Q: What surface of the target does the binder cover?

A: The target is the alpha subunit of translation initiation factor IF-2 from Thermoprotei. The binder, a 77-residue minibinder, lies across a helix rich in basic and nonpolar side chains, along with neighbouring strands and loops. Every structure and outcome here is predicted, not measured.

Q: The target sequence is: MVLRRKKIPDVGDLVVATVMKIFDYGAYVKLDEYKDLEAYLPWSEITTRHFKDIREVLRENQKIVAKVIRVDRKKSPPAIDISSKRVRPEEQRNKIIEWKRLQKAHNILELLAQKTGKSIEEIYNEVGWKLEDKYMEIMRGLEEIAMRGVEAALEAGIRKDLAEPLFEIVKKHVEIKKVSITGILSLKTASPDGINRIKEILSTIYQTAIEQLKNEGGKVSIYSVGAPRYRIELEGYEYKTLEKALSISLSKGQEKAMKLQVEFSFERK

The starting binder is: MVTYEEVIELFERFQELMEEIIRRASTISEELKRDIREVFDAVDIWFEKDLSNEELEELVELLKRTIEKMERALRRQ

Backbone model:
């Protein structure tokens, strides 16, 4: 079961709920994100569409995305009303993605709890919520660890004795899709010191690209594929970032080539 | 590999078609009713826990197949 810092949702929050009991006038649900917390879904809040029987539009044990419309904190337990009809399609989509990512993060934290002999509650306090604080979402923090290793966990304030086993689990269970772009540089000169000029231009391109991709964990590769042609490959996690890095690197390389009187052209592959 | 976005897009299409069937008070076959229930059950499991890539592929195939049948049923109206 995932844990939340907040124990009760606020009005306007989107929640995942399980239909527990259906009546003619509405349904009681369990709030899957909150320990021991139930809510009420009135008939009028299920859908904008007409229906004759509530069982046409709800089933027991059904999972739904709903919006909290009322919280009465003066009762114990709090009285909470929800609405499925007030959930916009984009809100439902975003909540489902958030929910699936939270479940995946929870499963990784459970593996860490098992590996370290600590309770899941302690792992949330020492790891999960520190990742949330630093990276805005627990799963985003786990992805940062997958990309940058133990250092990403240490930057969130996670102890080394938890950060190291966490990284080992994350390596096995968090897949980050790498992407790449490739192109061909053509560098021509009749100059007697042409090889040195070409090396200087390629070094400028390489160093510029490395600097542009350093914080993203990117990789740069430049090698000859037969004079006057040189292959450049950038590898990382987002095409947008790679395209920007390539553009800046080519601009710097072209400037250098102009100064050194080397013919410069580029073909994207 | 099946993405969450792909499953969500199919689920949204399924929900749209369900609303249309209800709005038209369409008569649908017992086979299609059973397929629709199977989709609801599979989506509920997906909400509850992580599915393997194989299980997600099965969910996507079930959604696509059921959506196609629903679309055909509505075209006959």
């Amino acid at each position: 079961m995932v844990l939340r810092r907040k124990k009760i949702p606020d009005v306007g929050d989107l929640v995942v709920a399980t239909v527990m009991k259906i009546f003619d006038y509405g349904a009681y649900v369990k709030l899957d994100e909150y320990k021991d917390l139930e809510a009420y879904l009135p008939w009028s809040e299920i859908t904008t569409r007409h229906f004759k029987d509530i069982r046409e539009v709800l089933r027991e044990n059904q999972k739904i995305v709903a919006k909290v419309i009322r919280v009465d904190r003066k009762k114990s337990p709090p009285a909470i009303d929800i609405s499925s009809k007030r959930v916009r399609p984009e809100e439902q989509r975003n909540k489902i993605i958030e929910w699936k990512r939270l479940q995946k993060a929870h499963n990784i934290l459970e593996l860490l709890a098992q590996k370290t002999g600590k309770s899941i509650e302690e792992i949330y306090n020492e790891v999960g919520w520190k990742l949330e604080d630093k990276y805005m979402e627990i799963m985003r923090g786990l992805e940062e660890i997958a990309m940058r290793g133990v250092e990403a966990a240490l930057e969130a304030g996670i102890r080394k004795d938890l950060a190291e086993p966490l990284f080992e689990i994350v390596k096995k269970h968090v897949e980050i899709k790498k992407v790449s772009i490739t192109g061909i540089l053509s560098l021509k000169t009749a100059s007697p010191d042409g090889i040195n000029r070409i090396k200087e231009i390629l070094s400028t391109i390489y160093q510029t690209a490395i600097e542009q991709l350093k914080n993203e964990g990117g990789k740069v590769s430049i090698y000859s594929v037969g004079a006057p042609r040189y292959r450049i490959e950038l590898e990382g996690y987002e095409y947008k970032t790679l395209e920007k890095a390539l553009s800046i690197s080519l601009s710097k390389g072209q400037e250098k080539a102009m100064k050194l009187q080397v013919e410069f052209s580029f073909e994207r592959k | 590999m099946v993405t969450y976005e792909e499953v969500i897009e199919l689920f949204e299409r399924f929900q749209e078609l369900m609303e249309e069937i209800i709005r038209r008070a369409s008569t649908i076959s017992e086979e299609l009713k059973r397929d629709i229930r199977e989709v609801f059950d599979a989506v509920d499991i997906w909400f509850e826990k992580d599915l393997s890539n194989e299980e997600l592929e099965e969910l996507v195939e079930l959604l696509k197949r059921t959506i196609e049948k629903m679309e055909r049923a509505l075209r006959r109206q």

Each candidate is compared with the template, the best design so far. Binder Q15, in helix 1, hydrogen-bonds to target Q92. Is binding worse or better with Q15M?

A: Worse, by prediction. M15 has no steady target contact, and binder F47 loses its packing against target V65. Methionine lacks glutamine's amide, so the missing hydrogen bond is the likely cost.

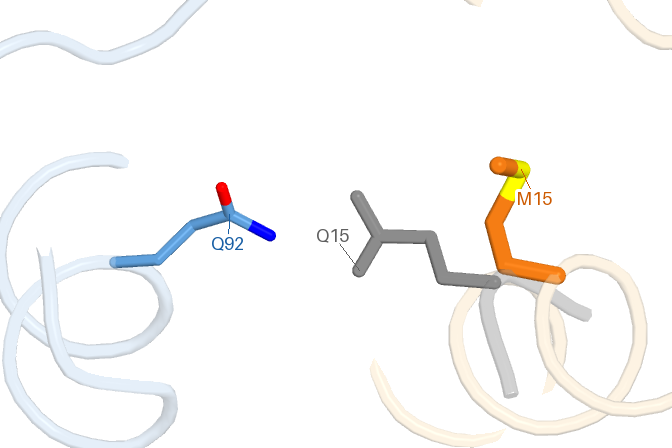
Q15M beside target Q92, with the old side chain gray, the new one orange and target residues blue. Each close-up shows one of several predicted models, with close polar atoms joined by dashes; a bond that most other predictions lack is treated as absent in the text.

Q: Binder F11 grazes target Q92 and I96. Binder E48, in helix 2, rests against target K63, and its backbone hydrogen-bonds to Q103. What's the binding outcome of F11R with E48Q?

A: No meaningful shift is predicted, so the template stays. Q48 keeps both contacts. R11 gains a hydrogen bond to Q92 while binder Q15 loses its own, perhaps an even trade.

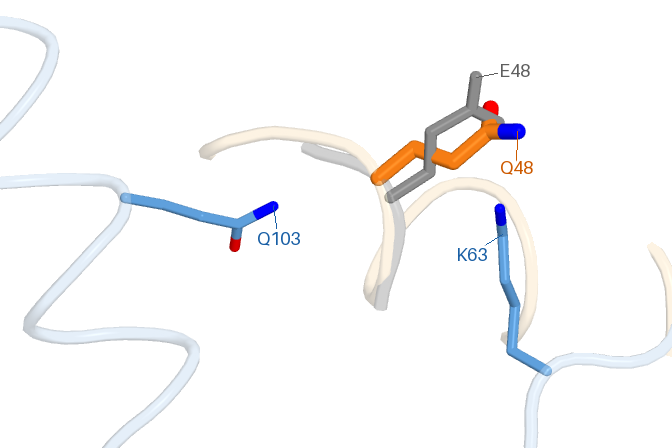
E48Q with target K63 and Q103.

Q: Binder Y4, early in helix 1, lies against target K100. Rate Y4M as positive, negative or null for affinity.

A: Positive, the prediction says, and this candidate becomes the template. M4 touches target I97 as well as K100. A flexible, nonpolar chain probably fits between the isoleucine and the lysine's hydrocarbon stem better than a rigid ring.

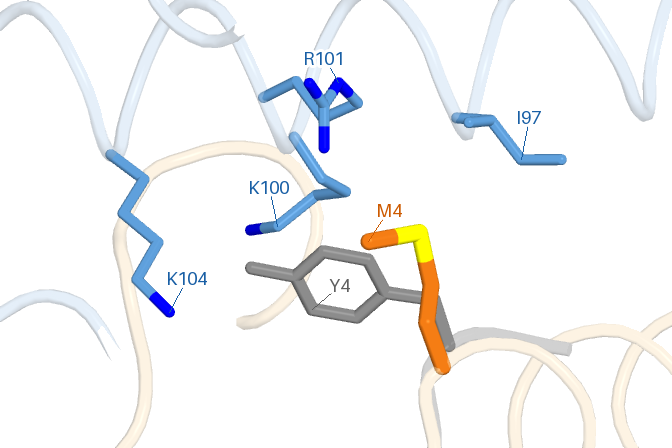
Y4M with target I97, K100, R101 and K104.

Q: Binder I8 nestles against target R93, I96 and I97, while binder E19 brushes target R49. What would you expect from I8T with E19K?

A: Expect much weaker binding. T8 no longer reaches I97, and K19 only skims target T47 and R49. A smaller, polar residue on a nonpolar patch and a positive charge near an arginine could both hurt.

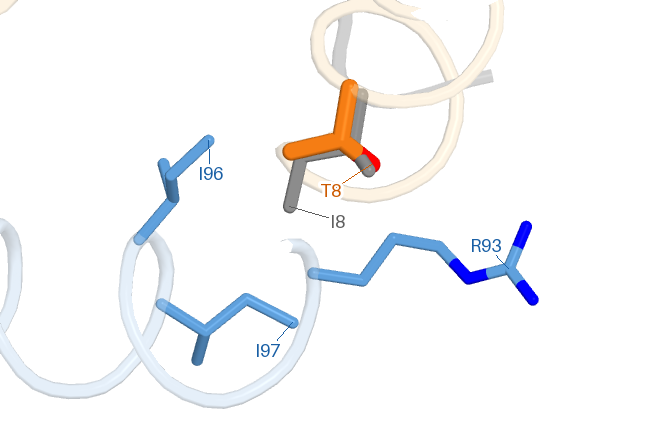
I8T with target R93, I96 and I97.

Q: Explain what I8V alone does at that same three-residue patch.

A: It impairs predicted binding. V8 holds on to R93 but loses both target isoleucines. Valine is still nonpolar and just one carbon smaller, so reach seems to matter here.

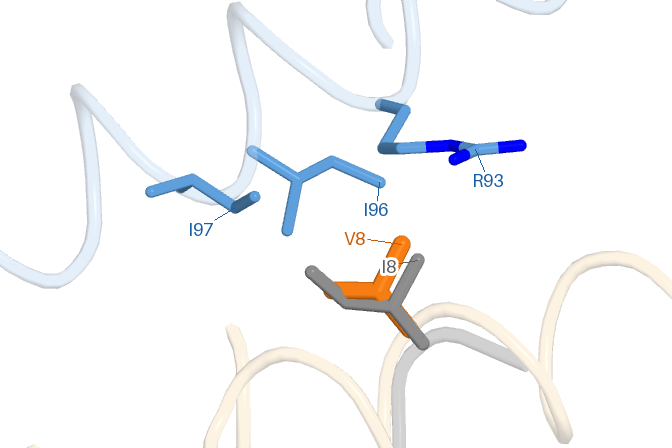
I8V with target R93, I96 and I97.

Q: Binder R37, in helix 2, sits near the like charge of target R59. Will R37D, together with I8Y on that patch, let the binder engage more strongly?

A: No, far less strongly in the prediction. Y8 keeps all three contacts and D37 forms a salt bridge with R59. However, binder D44 loses its own bridge to R59, and binder M4 loses target I97. The new residues may displace useful neighbours, though their effects cannot be separated.

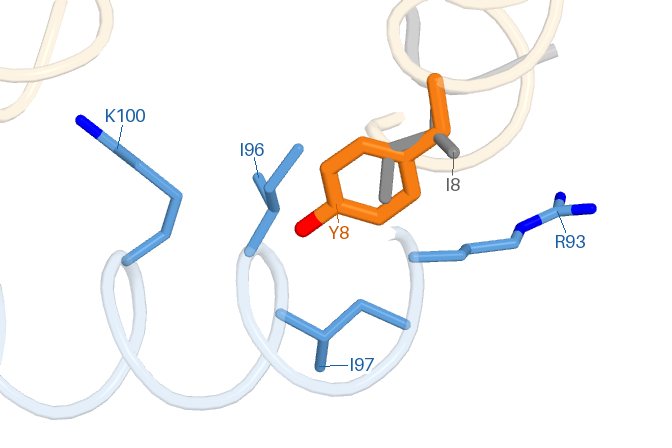
I8Y with target R93, I96, I97 and K100.

Q: Binder E5, in helix 1, has only glancing contact with target R93. Is binding worse or better with E5W?

A: Much worse, as modelled. W5 leans on R93, so the contacts don't explain the drop. Losing a negative charge near this basic surface is one possibility.

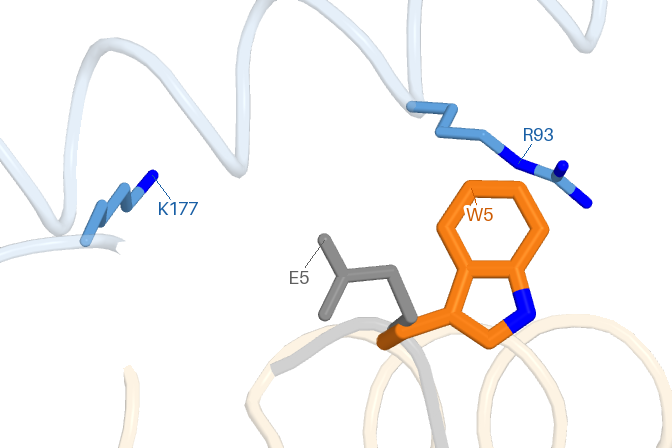
E5W with target R93 and K177.

Q: Binder R23, in helix 1, presses against target R49 despite their like charges, and E48 meets target K63 and Q103. What's the outcome of R23F with E48K?

A: A predicted reduction. F23 just grazes target R49 and H50, while K48 keeps the old contacts. Lost packing could be responsible, as could placing a lysine beside K63.

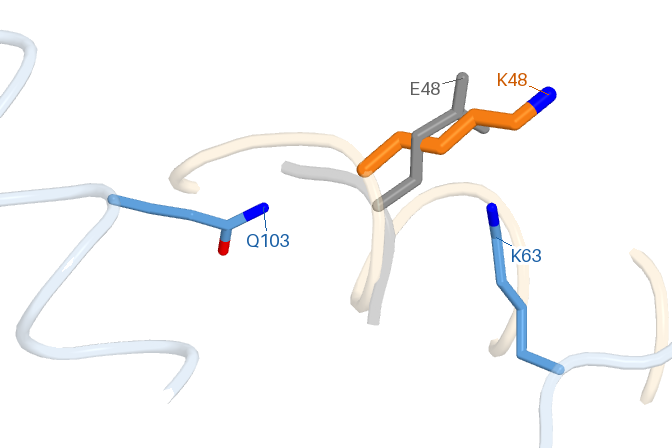
E48K with target K63 and Q103.

Q: Binder M4 touches target I97 and K100, and Q15 bonds to target Q92. How would you rate M4D with Q15Y for affinity?

A: Strongly negative, by prediction. D4 keeps K100 and forms a salt bridge with target K104, but gives up I97. Y15 hardly reaches Q92. Even with another new bridge, from binder E9 to target R93, charge pairing apparently cannot replace the lost packing and hydrogen bond.

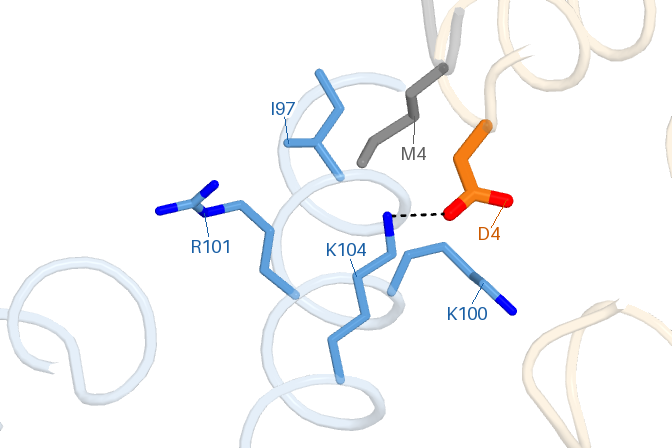
M4D with target I97, K100, R101 and K104.

Q: What would you expect if Q15, the hydrogen-bond partner of target Q92, took the mutation Q15N?

A: Expect weaker binding. N15 retains an amide but only brushes Q92, probably because it is one carbon too short. Together with the methionine and tyrosine results, this suggests the position needs both the amide and the length.

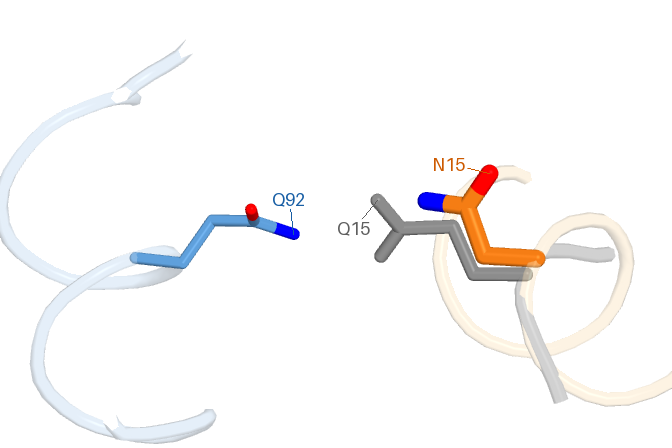
Q15N with target Q92.

Q: Binder F47, in helix 2, sits against target K63, V65 and I96, with backbone hydrogen bonds to W99 and Q103. R37 is still near target R59. Explain what R37Q with F47Y does.

A: It severely impairs predicted binding. Q37 makes little contact with R59, and Y47 loses V65 while keeping the rest. The added hydroxyl may suit this largely nonpolar site poorly. However, both candidates that replace R37 fare much worse, so that mutation could contribute too.

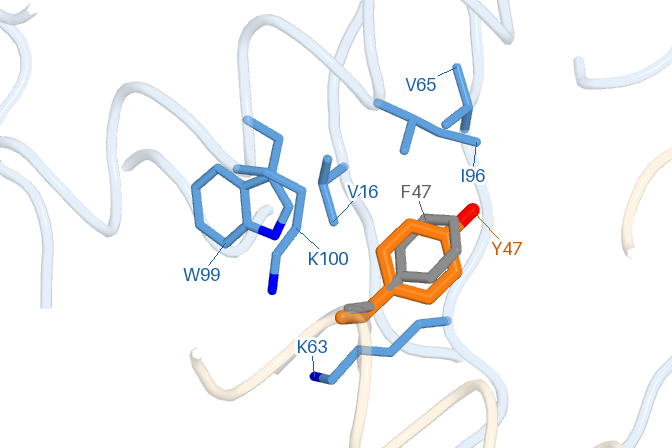
F47Y with target V16, K63, V65, I96, W99 and K100.

Q: In helix 1, binder E9 skims target R93 and binder E12 forms a salt bridge with it. Will E9Y with E12P make the binder engage more strongly?

A: No, the modelled binding is far weaker. Y9 has no steady contact, P12 only grazes target Q92, and binder F11 comes off target I96. Binder E20 gains a bridge to target R49, but two acids near R93 are gone, and proline probably distorts the helix.

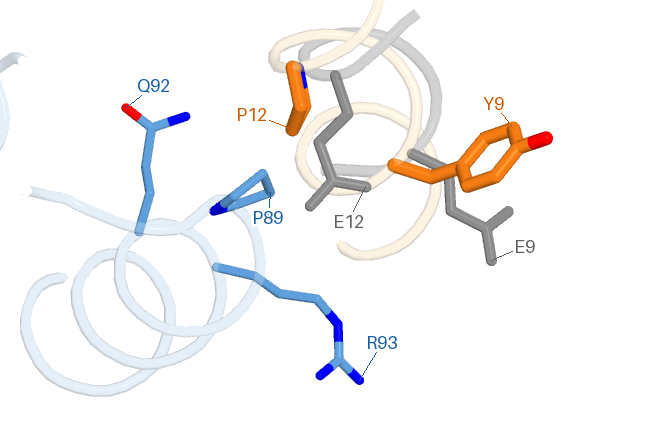
E12P and E9Y with target P89, Q92 and R93.

Q: Binder M18, in helix 1, has no steady target contact, and D41, in helix 2, lightly touches target R59. Is binding worse or better with M18F and D41E?

A: Better, by prediction, making this the template. F18 brushes target E56, and E41 has no steady contact. Elsewhere, binder D44 gains packing against target Q62 and binder D50 a salt bridge with target K100, both also seen in the starting design. The mutated residues' own contacts explain little; the binder may simply seat better.

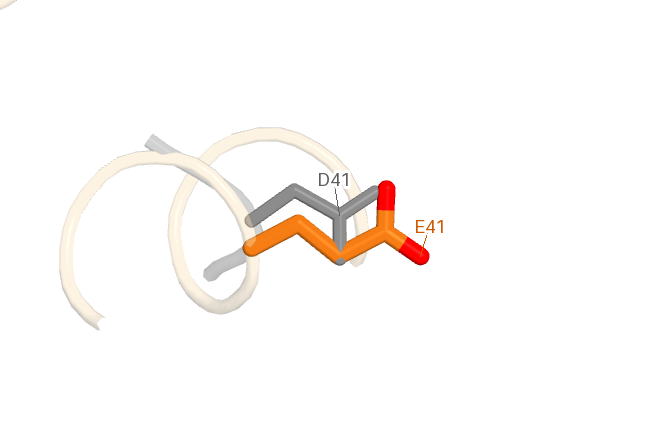
D41E, with no target residue near enough to be drawn.

Q: In this template, binder E9 has no steady contact and R23 rests against target R49. What's the outcome of E9D with R23D?

A: A predicted improvement, and both mutations are kept. D9 forms a salt bridge with target R93. D23 stays against R49 and forms a bridge with it, replacing a like charge with an opposite one. Either or both could account for the gain.

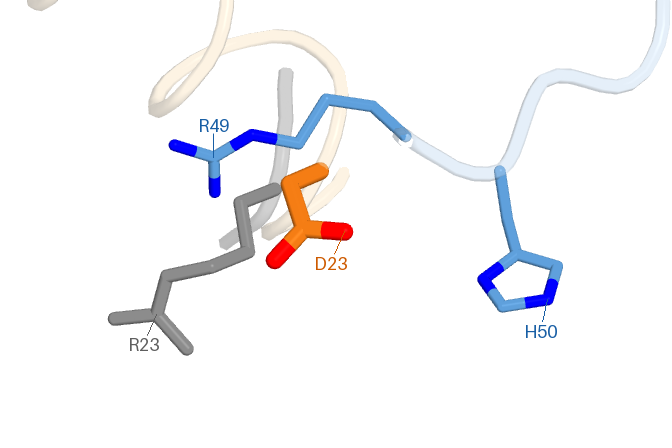
R23D with target R49 and H50.

Q: Which design is best overall?

A: That last candidate, carrying Y4M, E9D, M18F, R23D and D41E. Its predicted binding is far better than the starting design's, and its interface is modelled with confidence.

Its sequence is: MVTMEEVIDLFERFQELFEEIIDRASTISEELKRDIREVFEAVDIWFEKDLSNEELEELVELLKRTIEKMERALRRQ

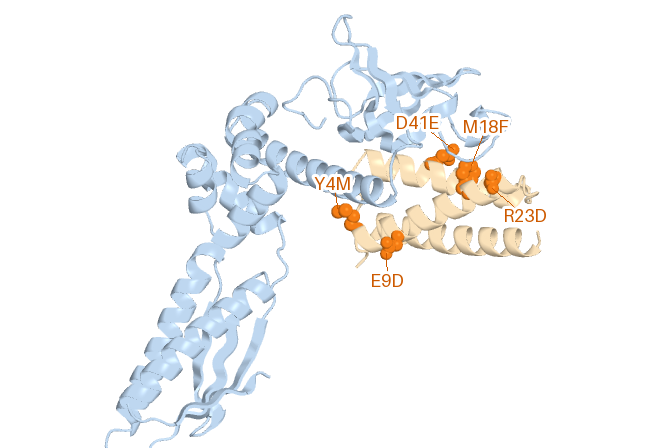
The final complex, with the target pale blue, the binder pale orange and side chains that differ from the start as orange spheres.

Q: What does this target want from a binder?

A: The predictions favor nonpolar packing surrounded by acids. Binder M4 and I8 cover target I97, with I8, F11, W46 and F47 meeting I96. F47 also reaches target V16 and V65, and binder I22 lies against target F51 and V57. Glutamine at binder position 15 supplies the hydrogen bond to Q92.

Among the acids, binder D9 and E12 pair with target R93, E19 and D23 with R49, D44 with R59, E48 with K63, and D50 with K100. The backbone of binder residues 46 to 49 bonds to target W99, K100 and Q103.

The predictions disfavor shrinking I8, replacing Q15 with methionine or asparagine, and putting tryptophan at position 5. Less certainly, because they come from paired mutations, they argue against proline at 12, tyrosine at 8 or 47, and lysines facing basic residues. A new salt bridge is no guarantee of a predicted gain when it costs existing contacts.